# Design review: a minibinder against Pseudomonas CheD

## The starting design

The target was CheD, a probable chemoreceptor glutamine deamidase from Pseudomonas, and the binder was a helical miniprotein of 74 residues.

Target sequence: MSSKCFLNPGGWYFGGGEGFVETLLGPCIAIVVWFPSARMGGICHFQLPGSRRVAEHARQLDGRYGYDAWVWLKQQARVQALRMEEAEVKLFGGARSLTGAASQRSTDIGRQNIVFVEQLLAEAGVKVVGRDLGGEGCRYLRFDLATGAVWVRRGGALTVRAKEGAGK

Starting binder sequence: MEFKKILKSYVKHYKDAYENNEEDLYEATLQQLEFFFESGFSDKNYSKKFKKIPRNKDSAEEVYEKLKKLVDLD

Folding the sequences together gives this model.
């Protein structure tokens, strides 16, 4: 089965059927919502928390912000007559930079996003059934639209050995 | 997936953010690029070249021009 799309920052998808959605995460977060009885769900890829007030009053949502992405996911579920309390929610991303600690002006975006998304979903009262957050290394995700399964590969660990195989 | 194609896309996102004066977003995109340049998916030379970009001295446009050359974006 082929890829439906690859999500860049700010990207999102909602649907079902055969296929998968892919994304690559560093400090960013993917929220996956899955509705088992409807056999459909959604995924987003946000960069920063953003503003709840801006998202709630936006005429056009900006998926680069987590508040906006969450509003968008809720709107898509509503269009399908699905209740978010029935969703199985999974969270991914929020990795920290391997070298970002050296700069005083570097913000730990990964940590900020984890704190944000955990609070957001706790306040929403949804069922978070899986988490793969924090740590180091990229996360490559594949969201299977037929089953709701999310596959994760930690790319950073793989290529460190392969890229540095010249006697290190 | 084609990792260099993903890097080019992220550099374009950086450009779009700074052209719209969205400082929090282009700074976040820079941090993502740093993460990807240092990851096991990328050539070690990307990390070295990226670290030489004087992000604290250059404007966002100057940073973009150096990133564009780094990833061979037109």
């Amino acid at each position: 089965m082929s890829s439906k799309c690859f999500l860049n920052p700010g990207g999102w998808y909602f649907g079902g059927g055969e296929g998968f959605v892919e994304t690559l995460l560093g400090p960013c977060i993917a929220i996956v919502v899955w509705f088992p009885s409807a056999r459909m769900g959604g995924i987003c890829h946000f960069q920063l928390p953003g503003s709840r007030r801006v998202a709630e009053h936006a005429r056009q949502l900006d998926g680069r912000y987590g508040y906006d992405a969450w509003v968008w996911l809720k709107q898509q579920a509503r269009v399908q007559a699905l209740r978010m309390e029935e969703a199985e929610v999974k969270l991914f991303g929020g990795a920290r930079s391997l070298t970002g600690a050296a700069s005083q002006r570097s913000t730990d975006i990964g940590r900020q996003n984890i704190v944000f998304v955990e609070q957001l979903l706790a306040e929403a009262g949804v069922k978070v059934v899986g988490r793969d957050l924090g740590g180091e290394g990229c996360r490559y995700l594949r969201f299977d639209l037929a089953t709701g399964a999310v596959w994760v590969r930690r790319g950073g660990a793989l290529t460190v050995r392969a890229k540095e195989g010249a006697g290190k | 997936m084609e990792f260099k194609k993903i890097l080019k896309s992220y550099v374009k996102h950086y450009k779009d953010a700074y052209e719209n004066n969205e400082e929090d977003l282009y700074e976040a995109t820079l941090q993502q690029l740093e993460f990807f340049f240092e990851s096991g998916f990328s050539d070690k030379n990307y990390s070295k070249k990226f670290k030489k970009i004087p992000r604290n001295k250059d404007s966002a446009e100057e940073v973009y021009e150096k990133l564009k050359k780094l990833v061979d974006l037109d």

All structures and binding effects described here are model predictions, and experiments might show something different.

The binder sat on the target mainly through its first two helices. In helix 1, Phe3, Ile6 and Tyr10 lay against target Phe6, Pro9 and Leu24. Helix 2 ran from target Arg64 and Tyr65, past Gln47 and Leu48, to Leu24 and Cys138. In the flanking loops, binder Glu22 paired with target Arg64, and binder Phe41 lay near target Cys138. Each step mutated the working design, meaning the best one found up to that point.

## Helix 2 and the loop after it

Step 1 made F41M, replacing a loop ring that rested on target Leu24, Cys138 and Gly155. Predicted engagement of the target persisted essentially unchanged, and the mutation was not kept. Met41 found no steady contact, but the pose shifted and binder Gln32 gained hydrogen bonds to the backbone of target Leu24 and Gly26. That rearrangement may have offset the missing ring.

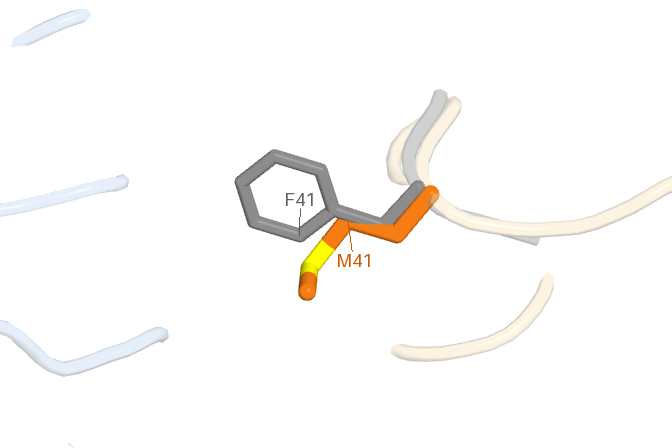
F41M, with the old binder laid onto the new pose and no target residue near enough to draw; close-ups show old side chains in gray, new ones in orange and target residues in blue. Here and below, any dashes link polar atoms that lie close in one sampled model; a bond that most other predictions lack is treated as absent in the text.

Step 2 combined E34Y+K44H. Glu34 in helix 2 had hydrogen-bonded to target Thr99, while Lys44 in helix 3 had no stable partner. Once the pair was introduced, the modelled interaction stayed about the same, and neither was adopted. Tyr34 only grazed Thr99, and His44 made no lasting contact. Binder Phe35 and Glu38 picked up target Leu98 while Phe35 lost Cys138, suggesting a roughly even trade.

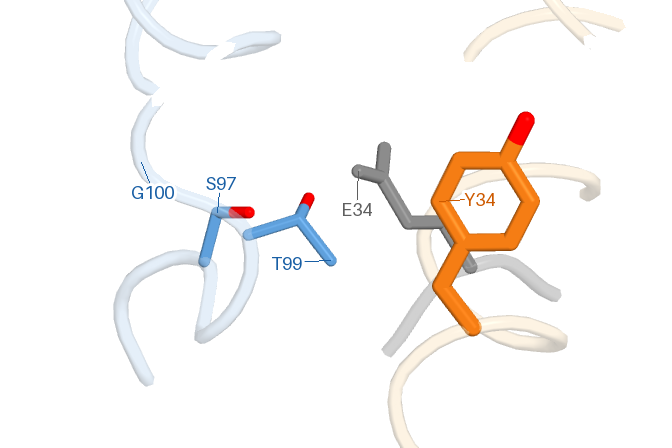
E34Y beside target Ser97, Thr99 and Gly100.

Step 3 changed the same Thr99-bonded glutamate alone, with E34M. The predicted affinity stayed about where it was, so Glu34 remained. Met34 merely brushed target Ala101. Two replacements had now given up the hydrogen bond without evident cost, implying that it contributed little.

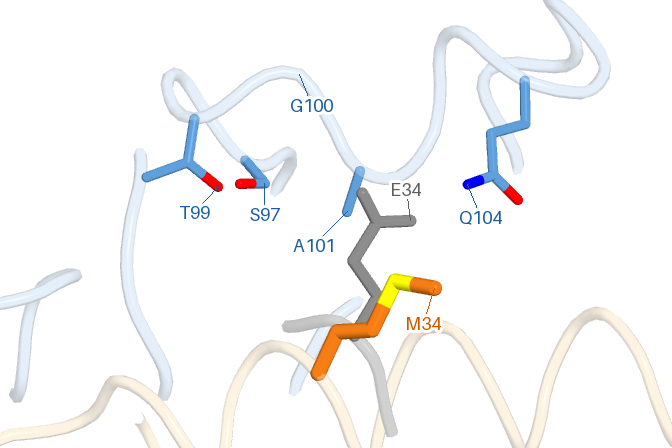
E34M near target Thr99, Gly100 and Ala101.

Step 4 introduced L25M early in helix 2, where leucine nestled against target Gln47, Arg64 and Tyr65. Computed engagement held level, and the mutation was set aside. Met25 kept those partners and reached Leu48, while binder Glu27 gained a salt bridge to target Arg105. Methionine's greater flexibility may have cancelled the benefit of its reach.

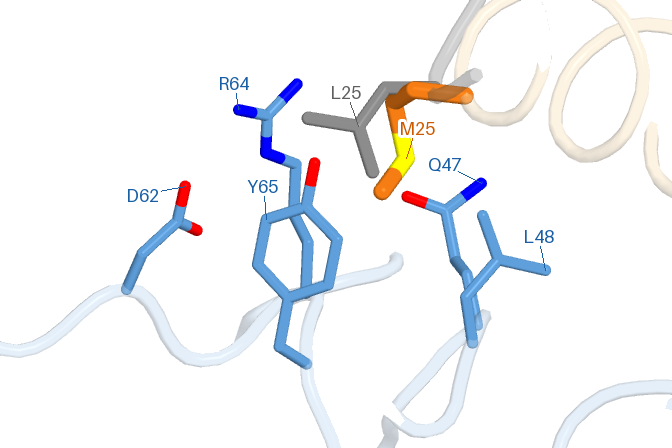
L25M among target Gln47, Leu48, Arg64 and Tyr65.

Step 5 applied F36N+E38P at the far end of helix 2. Phe36 had covered target Leu24, Leu25 and Cys138, and Glu38 had skimmed Leu98 and Thr99. The predicted interaction was little altered, and the pair was not retained. Asn36 kept only Leu24, while Pro38 settled against Cys138. The proline may have replaced some lost packing, although neither mutation was tested alone.

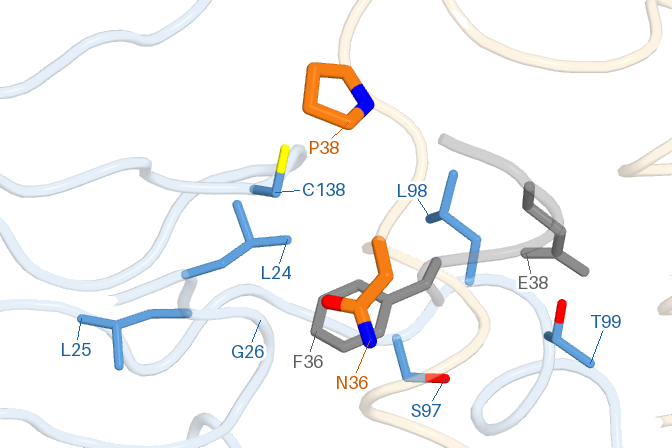
F36N+E38P with target Leu24, Leu25, Leu98 and Cys138.

Step 6 made A28H, where a small helix 2 side chain faced target Leu48. The predicted affinity fell, so Ala28 stayed. His28 touched both Leu48 and Ile109, but binder Gln31 lost Ile109 and Gln32 lost target Pro27. The ring probably crowded its neighbors away from the surface.

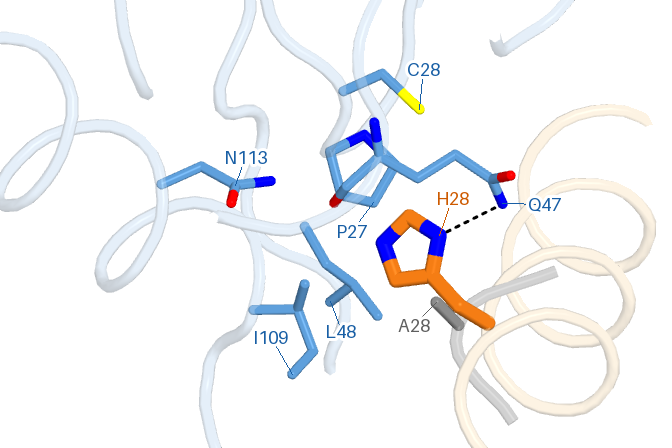
A28H between target Pro27, Leu48 and Ile109.

## Helix 1 and the Arg64 patch

Step 7 tried F3Y on a helix 1 ring that leaned against target Leu24. Modelled engagement was much as before, and Phe3 was kept. Tyr3 had no steady partner. Its hydroxyl may have favored solvent over the nonpolar leucine, but the lost contact seemed to matter little.

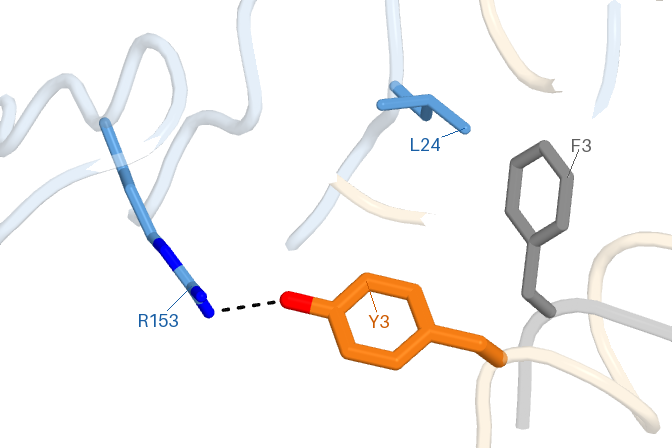
F3Y near target Leu24 and Arg153.

Step 8 introduced A17H late in helix 1, where alanine just reached target Arg64. The predicted interaction weakened, and the mutation was discarded. His17 lay against Arg64 and hydrogen-bonded to it, so the contacts did not explain the decline. One possibility was that the larger side chain strained the binder's fit there.

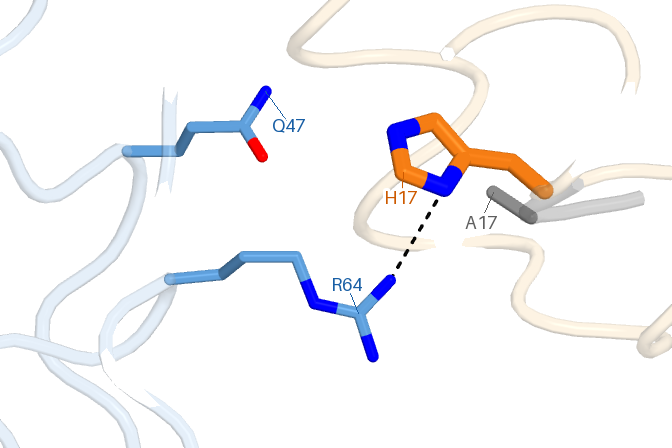
A17H beside target Gln47 and Arg64.

Step 9 made E22G in the loop between helices 1 and 2. Glu22 had formed a salt bridge with target Arg64 while sitting near the like-charged Asp62. The computed affinity dropped, so the glutamate stayed. Gly22 had no stable contact, and although binder Asp16 took up a salt bridge to Arg64, this evidently did not compensate. The original pairing probably outweighed the repulsion, and glycine may also have loosened the loop.

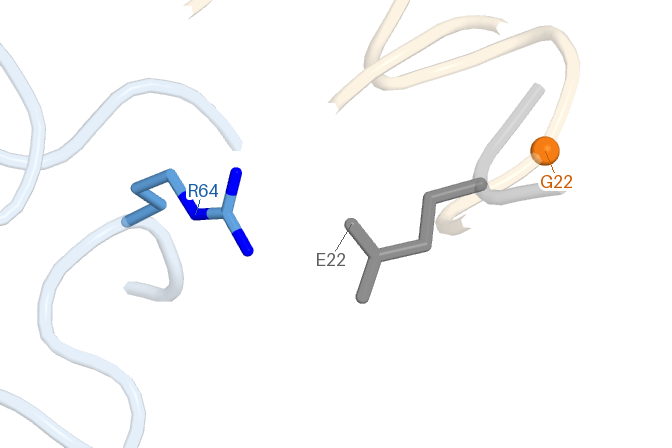
E22G with target Arg64.

Step 10 placed L25I at the leucine that met target Gln47, Arg64 and Tyr65. Predicted engagement intensified, and this variant became the working design. Ile25 kept the same partners; elsewhere, binder Met1 gained target Phe6 and binder Phe35 lost Cys138. Since methionine had brought no gain, the compact, branched shape of isoleucine may simply have fitted the patch better.

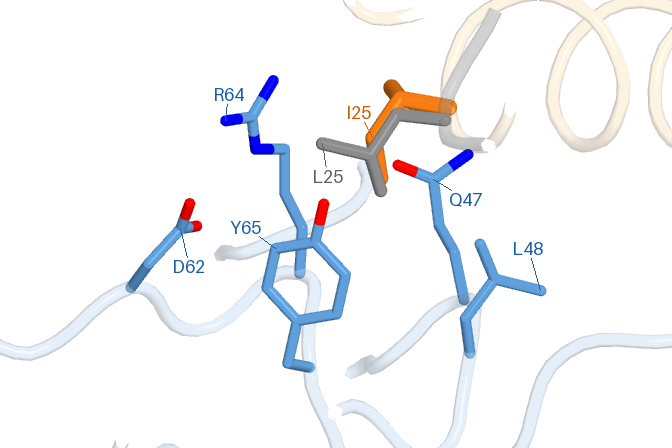
L25I among target Gln47, Leu48, Arg64 and Tyr65.

## The binder's body and the Arg96 loop

Step 11 combined K51E+L73E, in helix 3 and the C-terminal tail, where neither residue had a steady target contact. The modelled interaction weakened, and both were dropped. The glutamates found no partners either, and binder Met1 lost target Phe6. Added negative charge or the loss of a leucine supporting the fold could have been responsible, but the two effects were not separated.

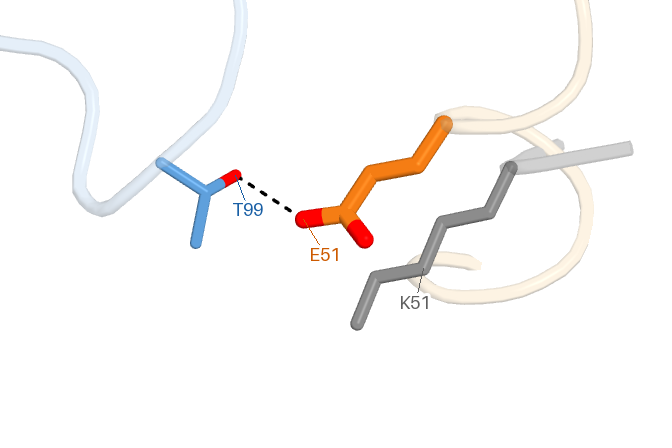
K51E with target Thr99.

Step 12 made L30F at a helix 2 position without lasting target contact. The predicted affinity declined, so Leu30 remained. Phe30 did not engage the target either, and the contacts offered no explanation. The larger ring may have disturbed the binder's own packing.

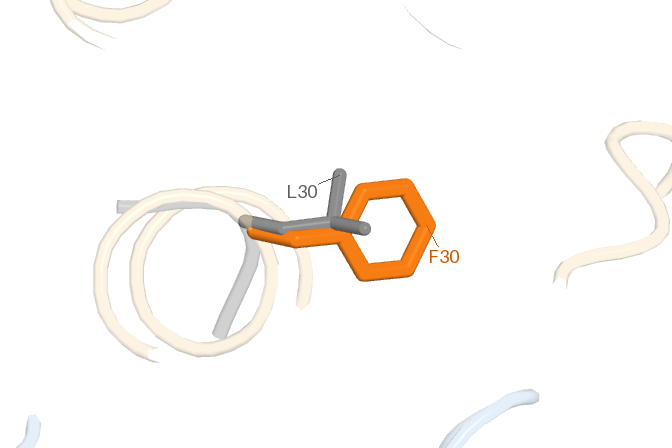
L30F, with no target residue close enough to be drawn.

Step 13 introduced F35H+A60P. Phe35 in helix 2 had rested on target Gly26, Pro27, Ala95, Arg96 and Ser97, while Ala60 in helix 4 had no steady partner. Computed engagement increased, and both mutations joined L25I in the working design. His35 kept Gly26 and Pro27, met Leu98 and hydrogen-bonded to the backbone of Arg96. Pro60 stayed off the interface, while binder Glu34 gained target Leu98, and Phe3 and Phe41 gained target Leu158. A polar ring plausibly suited the loop's exposed backbone, but the proline might also have helped by stiffening the binder.

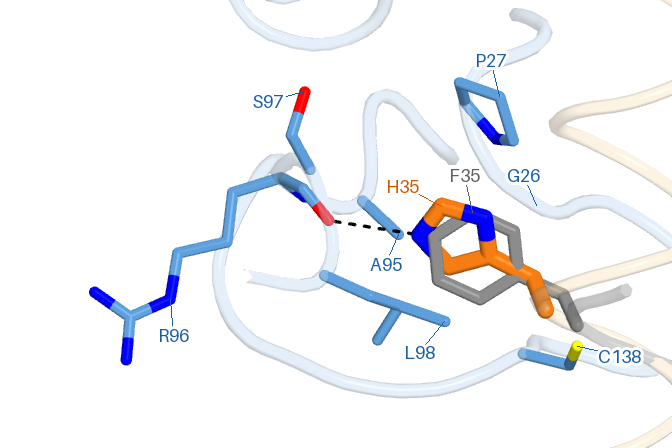
F35H among target Gly26, Pro27, Arg96 and Leu98.

Step 14 tried Q31F, where a helix 2 glutamine lay along target Arg105 and Ile109. The predicted interaction persisted largely unaltered, and the mutation was not carried forward. Phe31 added Ala102 and Ser106 to those partners, but binder Phe3 and Phe41 lost target Leu158. Gains on one side may have been balanced by losses on the other.

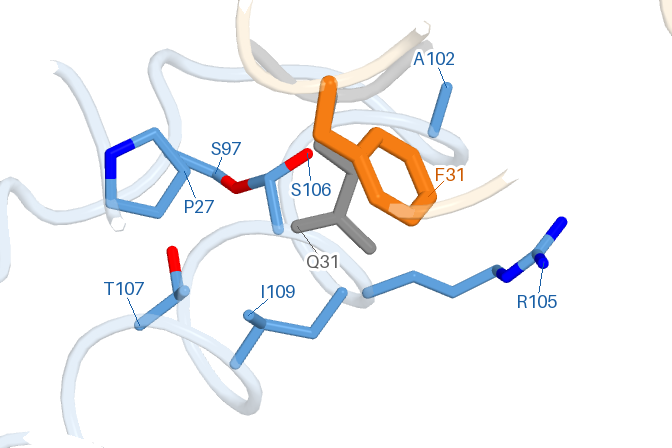
Q31F against target Ala102, Arg105, Ser106 and Ile109.

## The chain ends and the Cys138 patch

Step 15 made M1Y at the N-terminus, where methionine touched target Phe6. The modelled affinity fell, so Met1 was kept. Tyr1 gave up Phe6 and only glanced off target Tyr140, while binder Phe41 lost Leu158. A flexible nonpolar chain probably adapted to this edge better than a rigid ring.

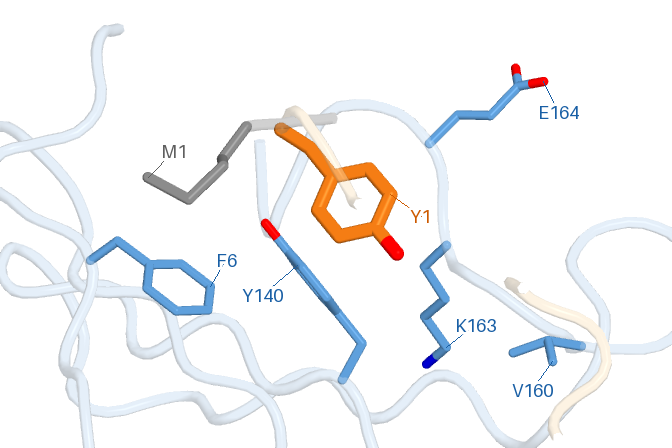
M1Y near target Phe6 and Tyr140.

Step 16 introduced L70I in helix 4, at a residue with no steady target contact. Predicted engagement intensified, and the mutation entered the working design. Ile70 likewise stayed off the interface, and binder Phe3 and Phe41 lost target Leu158, so the contacts did not account for the gain. A subtle change in the binder's internal packing was one possible cause.

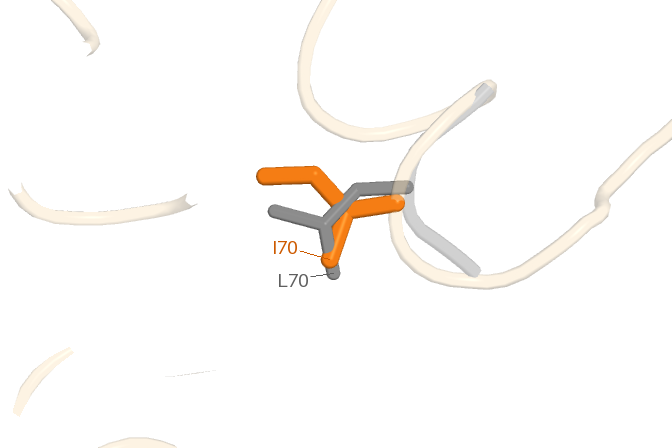
L70I, with no target residue close enough to be drawn.

Step 17 made F41H in the loop after helix 2. By then Phe41 spread across target Leu24, Cys138, Tyr140, Arg153, Arg154 and Gly155. The computed interaction weakened, and Phe41 stayed. His41 made only slight contact with Gly155 and Gly156. The smaller, polar ring apparently could not hold this patch; methionine had also let go of it, but in an earlier design whose shifted pose may have compensated.

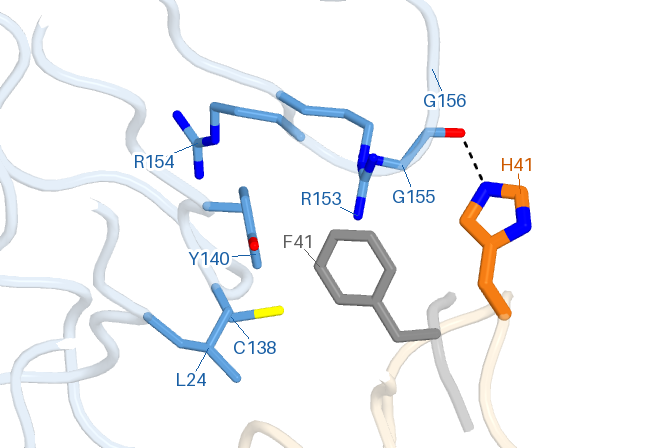
F41H with target Leu24, Cys138, Tyr140, Arg153 and Gly155.

## The resulting complex

The best design carried L25I+F35H+A60P+L70I. Its predicted binding was far better than that of the starting design, and its interface was modelled with confidence.

Final binder sequence: MEFKKILKSYVKHYKDAYENNEEDIYEATLQQLEHFFESGFSDKNYSKKFKKIPRNKDSPEEVYEKLKKIVDLD

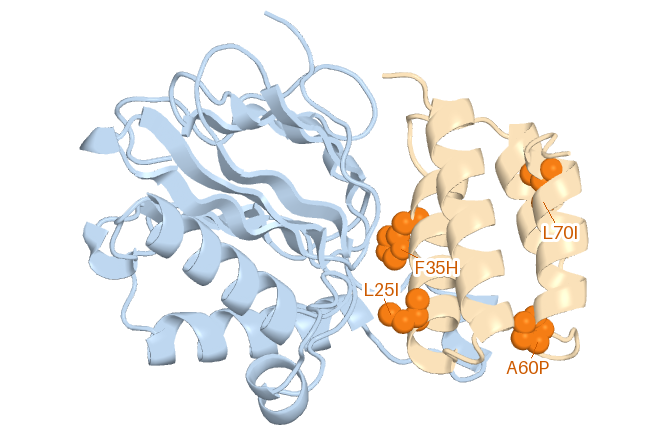
The whole final complex, with the target in pale blue, the binder in pale orange and the side chains that differ from the start as orange spheres.

## What this target wants from a binder

The predictions favored a nonpolar face over target Phe6, Pro9, Leu24 and Cys138, supplied by binder Phe3, Ile6, Tyr10, Phe36 and Phe41. Around target Arg64, they favored an acid at binder position 22, a branched isoleucine at 25 and a small residue at 17, with another small residue at 28 facing target Leu48. Histidine at 35 appeared to suit the backbone of target Arg96, although it was only tested together with Pro60. Binder Ser9, Tyr10, His13, Thr29 and Gln32 supplied hydrogen bonds to target Asn8, Leu24, His45 and Gln47, but were never varied.

Binder positions 3, 31 and 34 tolerated the replacements tried. The predictions disfavored histidine at 17, 28 or 41, glycine at 22, tyrosine at 1, phenylalanine at 30 and the paired glutamates at 51 and 73. Extra contacts alone did not reliably raise predicted affinity, and a conservative change away from the interface, isoleucine at 70, did, so the binder's own packing deserved attention alongside the surface it presented.